Fitting an antibody to a GIY-YIG domain-containing protein

How do you hold a surface that mixes oily side chains, exposed backbone and scattered charges? Covering nonpolar groups releases water, but burying a polar group has a cost unless it finds a new partner. That is the problem at this site on a bacterial GIY-YIG domain-containing protein, where helices, strands and loops meet.

The target sequence is: MEWQPCVYILASRRHGTLYVGVTSNLIGRLIQHREGLIPGFTSRYGVHRLVWYDVADTMEAAIHREKQLKRWNRDWKLRLIEEHNPGWDDLALGLGLPPVKESDT

The starting antibody Fv is: VH: QVQLVQSGAEVKKPGSSVKVSCKASGGSISLRAIHWVRQAPGQGLEWMGIIGARLRFTYYNQRFKGRVTITADESTSTAYMELSSLRSEDTAVYYCARIEPNEPDKYRLAVWGQGTLVTVSS VL: DIVMTQTPLSLSVTPGQPASISCRSSQSLLHSNGKTYLHWYLQKPGQSPQLLIYEVSNRFSGVPDRFSGSGSGTDFTLKISRVEAEDVGVYYCMQLSPQTATFGQGTKLEIK

Antibody residues are marked HC for heavy chain or LC for light chain, and all others belong to the target. Numbering runs sequentially along each chain. Nothing here is measured in a lab: both the structures and the effects of mutations are computed. Each round compares a variant with the running best, initially the starting design.

Problem: What does LC Q99L, in CDR-L3, do in round 1?

Solution: It is predicted to improve binding and becomes the running best. The glutamine rests against target Ile27, whereas the leucine lies against Gly96 and makes a backbone-to-backbone hydrogen bond with it. Elsewhere, HC Leu55 gains target Leu26, while HC Phe57 loses Leu95 and LC Ser32 loses Glu35. A nonpolar side chain probably suits these oily surroundings better than an amide.

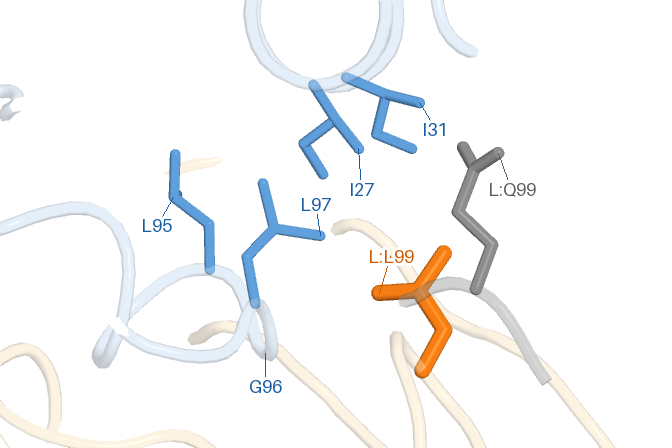
LC Q99L, with the old side chain in gray, the new one in orange, and target Ile27, Ile31, Leu95, Gly96 and Leu97 in blue. In every panel, a dashed line is a polar contact in that particular model; the text counts only contacts that most of the models share.

Problem: Round 2 adds a side chain to CDR-H2 with HC G52V. How does it fare?

Solution: The variant outperforms in silico and is carried forward. Glycine only grazes target Gly94, but valine reaches Ile27 and Leu95, plausibly filling a hydrophobic gap between helices. The backbone hydrogen bond to target Gly94 also passes from HC Leu31 to HC Ala33.

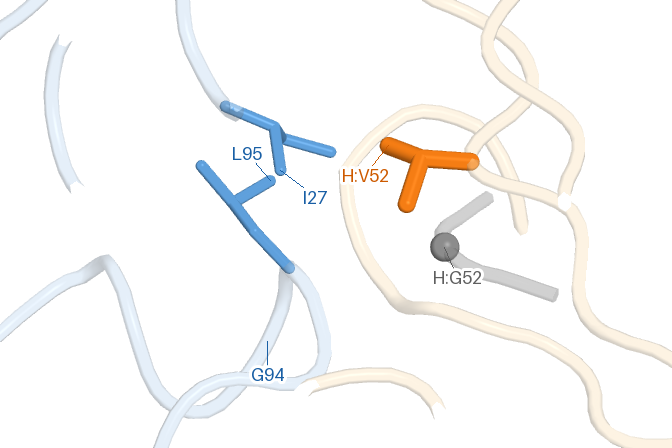
HC G52V beside target Ile27, Gly94 and Leu95.

Problem: Does removing a CDR-H3 charge with HC E103I matter in round 3?

Solution: Predicted binding is about the same, so the running best stands. Glutamate merely brushes target Leu93, and isoleucine finds no lasting partner. The added hydrophobic surface seems to have nothing to cover.

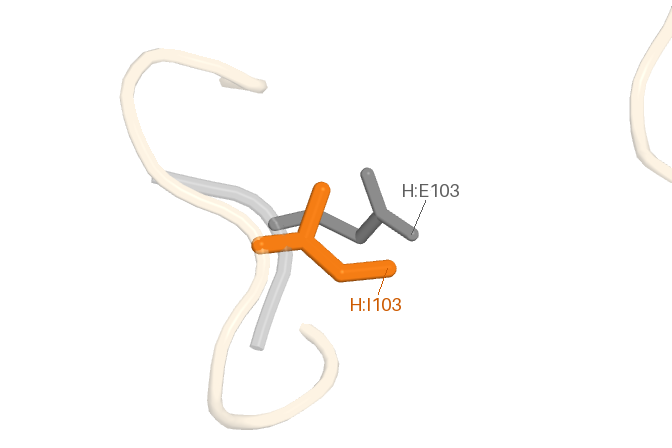
HC E103I, with no target residue near enough to draw.

Problem: What comes of an aromatic ring in CDR-H1, HC L31F, in round 4?

Solution: It ties in silico and is set aside. Leucine and phenylalanine both lean on target Tyr53, and the larger side chain reaches nothing new.

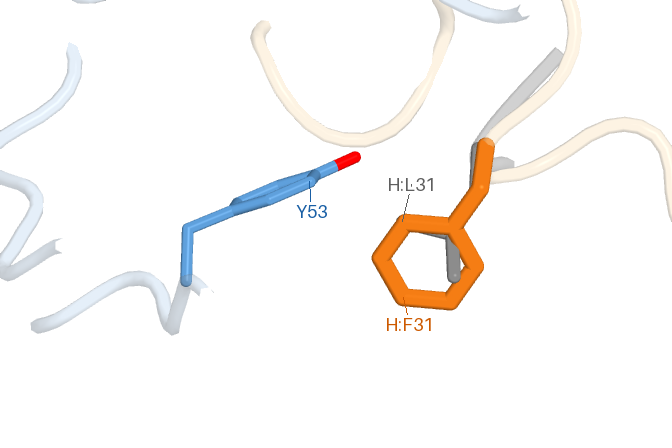
HC L31F next to target Tyr53.

Problem: Round 5 pairs HC R32G in CDR-H1 with LC L99V in CDR-L3. What do smaller side chains do?

Solution: They leave predicted binding roughly level, and neither is kept. HC position 32 skims target Gly94 either way. In the running best, LC Leu99 now touches target Ile27, Gly96 and Leu97, while valine only grazes Ile27 and lacks the backbone bond to Gly96. The contacts do not explain why this costs so little.

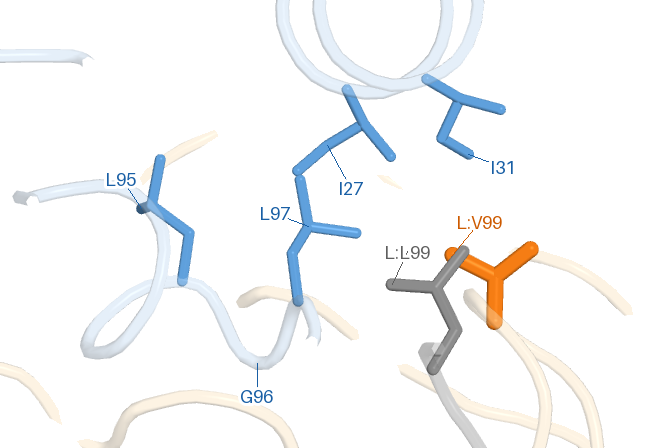
LC L99V among target Ile27, Ile31, Leu95, Gly96 and Leu97.

Problem: What happens when round 6 replaces prolines in CDR-H3 and CDR-L3, with HC P104E/LC P98V?

Solution: The pair is predicted to impair binding severely and is dropped. HC Pro104 sits against target Asp89, and LC Pro98 against the target's own Pro98. Their replacements keep little or none of that contact. HC Asp105 also ends up near the like-charged target Asp89, and LC Leu99 lets go of Ile27 and Gly96. Repulsion and looser loops are both plausible causes, and neither mutation can be blamed alone.

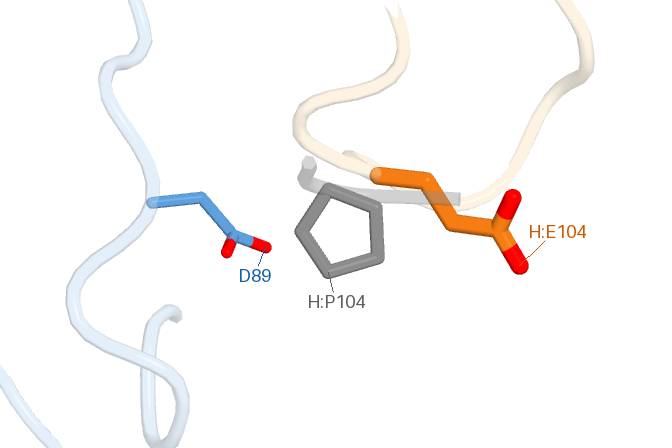
HC P104E near target Asp89, with the old binder overlaid on the new pose.

Problem: How does LC N33R/S97Y, spanning CDR-L1 and CDR-L3, perform in round 7?

Solution: It matches the running best in silico without replacing it. LC Asn33 hydrogen-bonds to the backbone of target Pro99, whereas arginine lies against Asp104. LC Ser97 skims target Gly96, and tyrosine makes no stable contact. A salt bridge appears between HC Asp105 and target Lys101, so gains and losses may cancel.

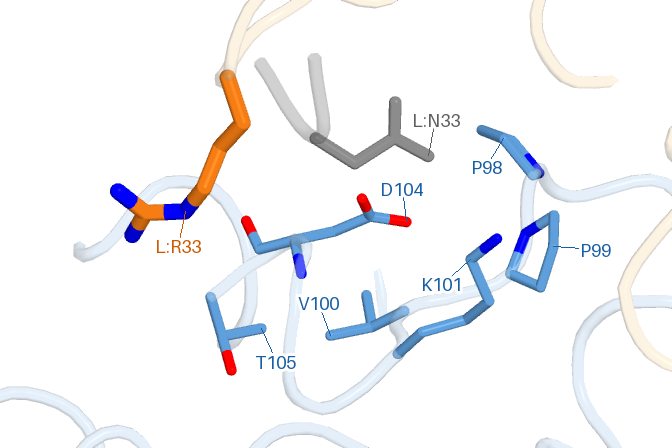
LC N33R along the target stretch that includes Pro99, Lys101 and Asp104.

Problem: Round 8 alters CDR-H1 and CDR-H2 with HC L31H/R54E. What follows?

Solution: Predicted binding hardly moves, and the pair is left behind. Glutamate keeps the arginine's contact with target Val55 and adds a hydrogen bond to Tyr53. However, histidine gives up the leucine's contact with that tyrosine, and HC Leu55 loses it too, suggesting an even trade.

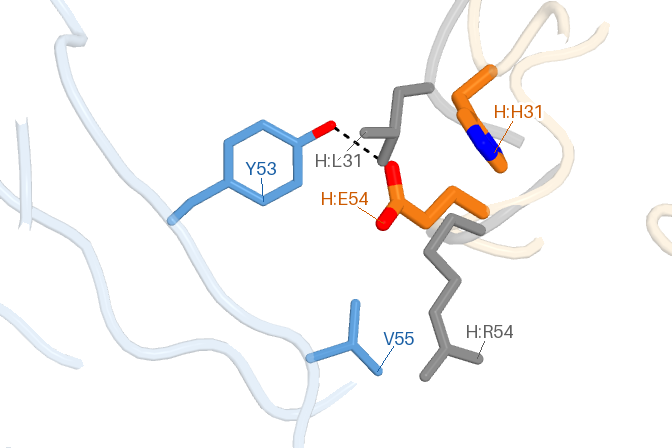
HC L31H/R54E with target Tyr53 and Val55.

Problem: What is the effect of HC I50L/F57Y, both in CDR-H2, in round 9?

Solution: This variant underperforms in silico and is discarded. HC Ile50 has a faint contact with target Gly96 that leucine lacks, while either ring at HC position 57 meets target Ile27. Such small differences neither explain the decline nor show which mutation causes it.

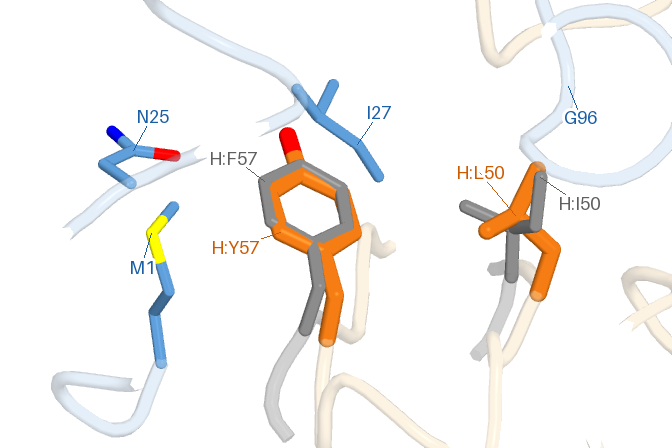
HC I50L/F57Y with target Met1, Asn25, Ile27 and Gly96.

Problem: In round 10, how does CDR-H2 respond to HC R54W?

Solution: The mutation is predicted to diminish binding, so arginine stays. Arginine touches target Val55, while tryptophan spreads across Tyr53, Asp54 and Val55. Broader contact need not be favorable: a bulky ring may suit this partly acidic strand less well than a flexible, polar side chain.

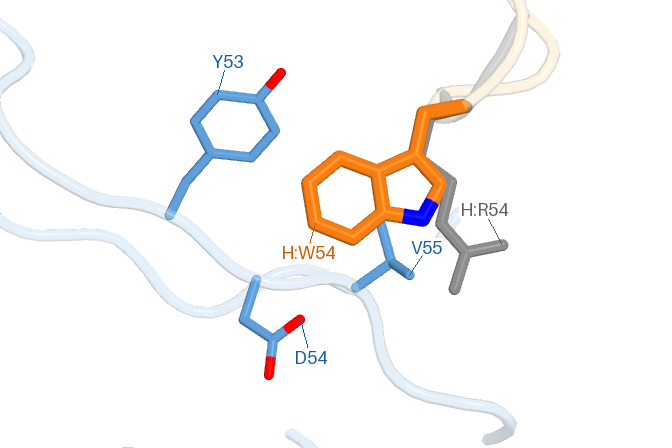
HC R54W against target Tyr53, Asp54 and Val55.

Problem: Round 11 swaps a CDR-H2 ring for an amide with HC F57Q. What changes?

Solution: The computed result is a draw, and phenylalanine remains. Glutamine exchanges contact with target Ile27 for a hydrogen bond to the Glu2 backbone, and HC Arg56 moves from target Glu2 to bond with Gln4. Polar contacts apparently make up for lost nonpolar ones here.

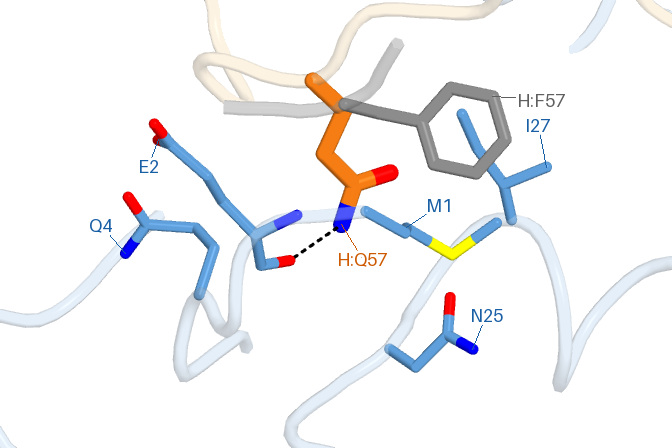
HC F57Q near target Met1, Glu2, Gln4 and Ile27.

Problem: What if round 12 replaces tyrosines in CDR-H3 and CDR-L1, with HC Y107L/LC Y37G?

Solution: The design underperforms badly in silico and is rejected. HC Tyr107 covers target Gly96, Leu97 and Pro98 and hydrogen-bonds to the Gly96 backbone, while LC Tyr37 flanks the same proline. Leucine only brushes this loop, glycine has no steady hold, and the pose shifts. Aromatic faces stack well on proline, which may explain the loss, though the two mutations are not tested separately.

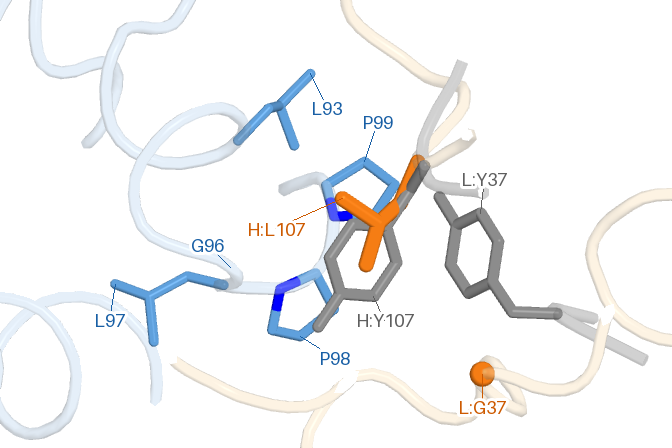
HC Y107L/LC Y37G around target Leu93 and Gly96 through Pro99.

Problem: How does a negative charge in CDR-H2, HC L55D, play out in round 13?

Solution: It is predicted to diminish binding sharply, and leucine is retained. HC Leu55 nestles among target Leu26, Ile27, Tyr53 and Leu95. Aspartate holds none of them, the antibody shifts, and the backbone bond from HC Ala33 to target Gly94 disappears. The likely reason is that a carboxylate cannot shed its water cheaply in such an oily pocket.

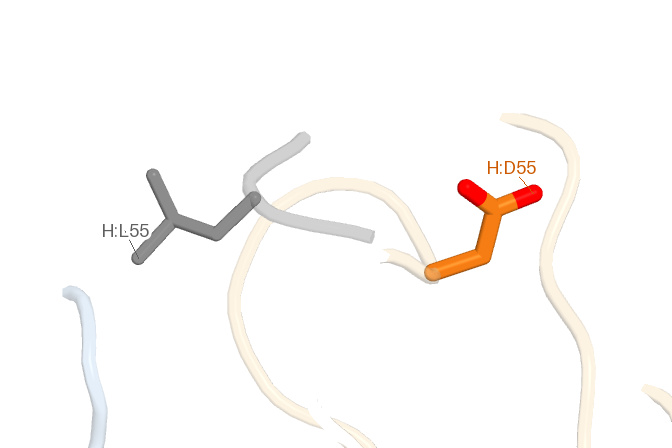
HC L55D, with the old binder overlaid on the new pose and no target residue close enough to show.

Problem: Does HC R32N, in CDR-H1, make a difference in round 14?

Solution: No real change is predicted, so it is not adopted. Both side chains scarcely reach target Gly94. Together with round 5, this suggests a tolerant position.

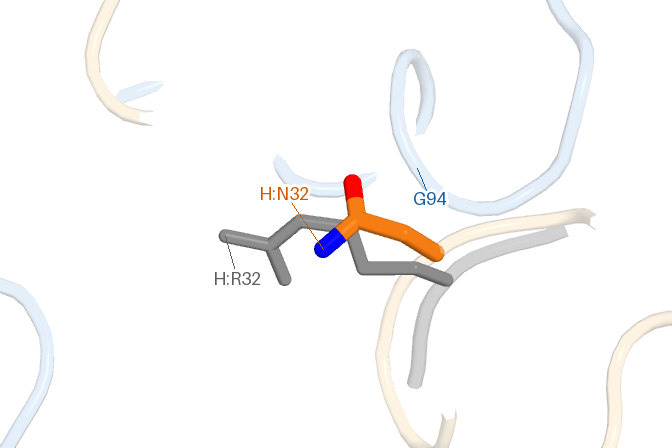
HC R32N beside target Gly94.

Problem: Round 15 puts larger rings into CDR-H2 and CDR-H3 with HC V52F/I99W. What is the result?

Solution: Together they are predicted to impair binding greatly, and neither goes forward. Phenylalanine keeps the valine's partners, target Ile27 and Leu95, and adds Gly96 and Leu97. Tryptophan leaves the isoleucine's partner, target Leu93, for Leu97 and Pro98. Meanwhile, the hydrogen bonds from HC Ala33 to target Gly94 and from HC Tyr107 to Gly96 vanish. The combined bulk probably pushes these neighbors out of place.

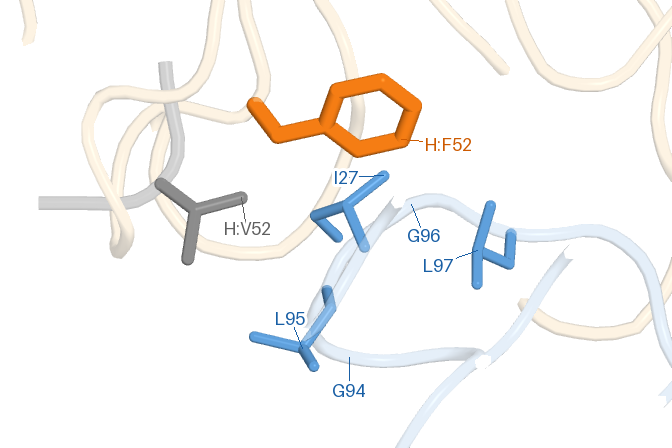
HC V52F with target Ile27 and Gly94 through Leu97.

Problem: What does HC D105M bring to CDR-H3 in round 16?

Solution: It comes out even in silico, leaving the running best as it is. Aspartate grazes target Leu93, whereas methionine settles against both Leu93 and Asp89. HC Pro104 loses its own contact with target Asp89, so one residue may simply stand in for another.

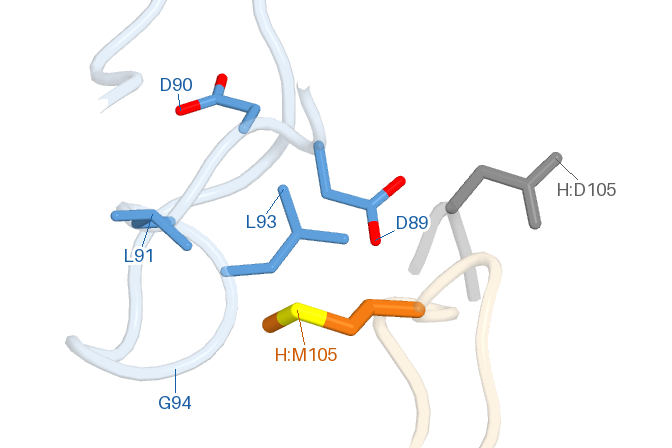
HC D105M near target Asp89 and Leu93, with the old binder overlaid on the new pose.

Problem: How does HC L31N/Y107F, in CDR-H1 and CDR-H3, compare in round 17?

Solution: The pair is predicted to boost binding and becomes the running best. Lacking the hydroxyl, HC Phe107 loses the hydrogen bond to target Gly96, yet it still covers Gly96, Leu97 and Pro98 and adds Leu93. HC Asn31 trades the leucine's firm contact with target Tyr53 for light touches on Tyr53, Gly94 and Leu95. A plain ring may suit the nonpolar stretch, or asparagine may suit the edge of the site, but the credit cannot be divided.

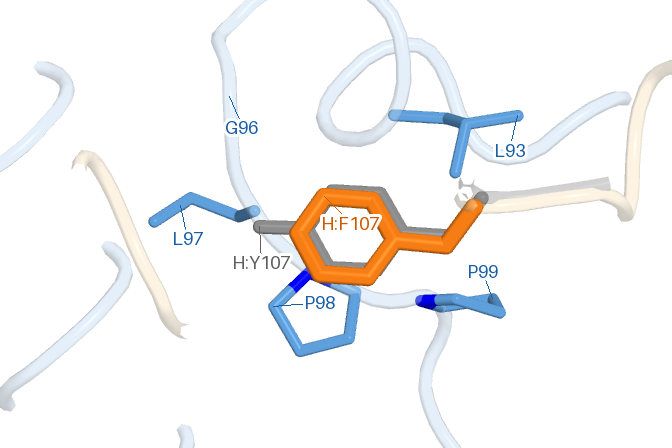
HC Y107F with target Leu93 and Gly96 through Pro99.

Problem: Round 18 exchanges one CDR-L1 ring for another with LC H31Y. How does it do?

Solution: Predicted binding holds steady, and histidine stays. Either ring rests on target Pro98, so tyrosine seems to offer nothing extra. HC Phe107 loses contact with target Leu93 at no evident cost.

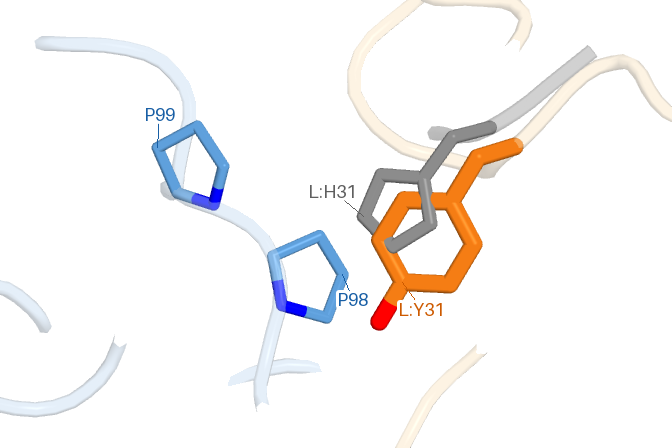
LC H31Y beside target Pro98 and Pro99.

The best design overall comes from round 17 and carries HC L31N/G52V/Y107F with LC Q99L. It far outperforms the start in silico, and its interface is predicted with confidence.

Its sequence is: VH: QVQLVQSGAEVKKPGSSVKVSCKASGGSISNRAIHWVRQAPGQGLEWMGIIVARLRFTYYNQRFKGRVTITADESTSTAYMELSSLRSEDTAVYYCARIEPNEPDKFRLAVWGQGTLVTVSS VL: DIVMTQTPLSLSVTPGQPASISCRSSQSLLHSNGKTYLHWYLQKPGQSPQLLIYEVSNRFSGVPDRFSGSGSGTDFTLKISRVEAEDVGVYYCMQLSPLTATFGQGTKLEIK

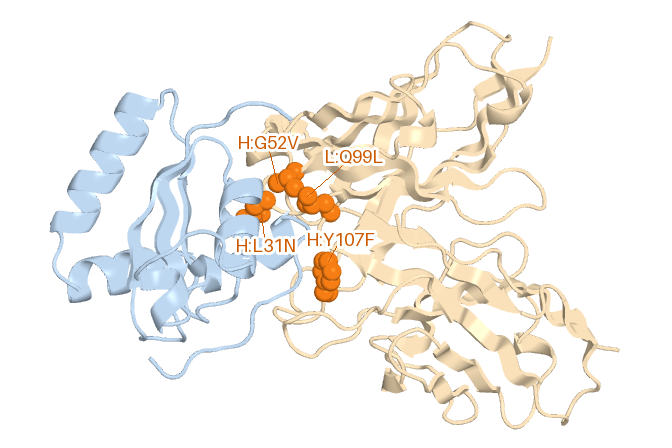
The final complex, with the target in pale blue, the antibody in pale orange and the side chains that differ from the start as orange spheres.

For this target, the predictions favor well-sized nonpolar side chains over the patch around Leu26, Ile27, Tyr53 and Leu95. That means leucine at HC position 55 and a compact valine at HC position 52, with an aliphatic residue such as leucine nearby at LC position 99. Along target Leu93 to Pro98, they favor HC Ile99 and a set of rings: HC Phe107, LC Tyr37, LC Pro98, and histidine or tyrosine at LC position 31. HC Pro104 meets target Asp89 alongside them.

Hydrogen bonds tie HC Ala33, LC Leu99 and LC Asn33 to the target backbone at Gly94, Gly96 and Pro99, respectively. In the final model, HC Arg54 and HC Arg56 also form salt bridges with target Asp54 and Glu2. HC positions 32, 103 and 105 appear forgiving.

The predictions argue against a negative charge at HC position 55 and tryptophan at HC position 54. They also disfavor four paired changes: enlarging HC positions 52 and 99, replacing HC Pro104 and LC Pro98, stripping the rings from HC position 107 and LC position 37, and even the conservative HC I50L/F57Y. Overall, they favor covering the oily surface snugly while leaving room for the backbones to meet.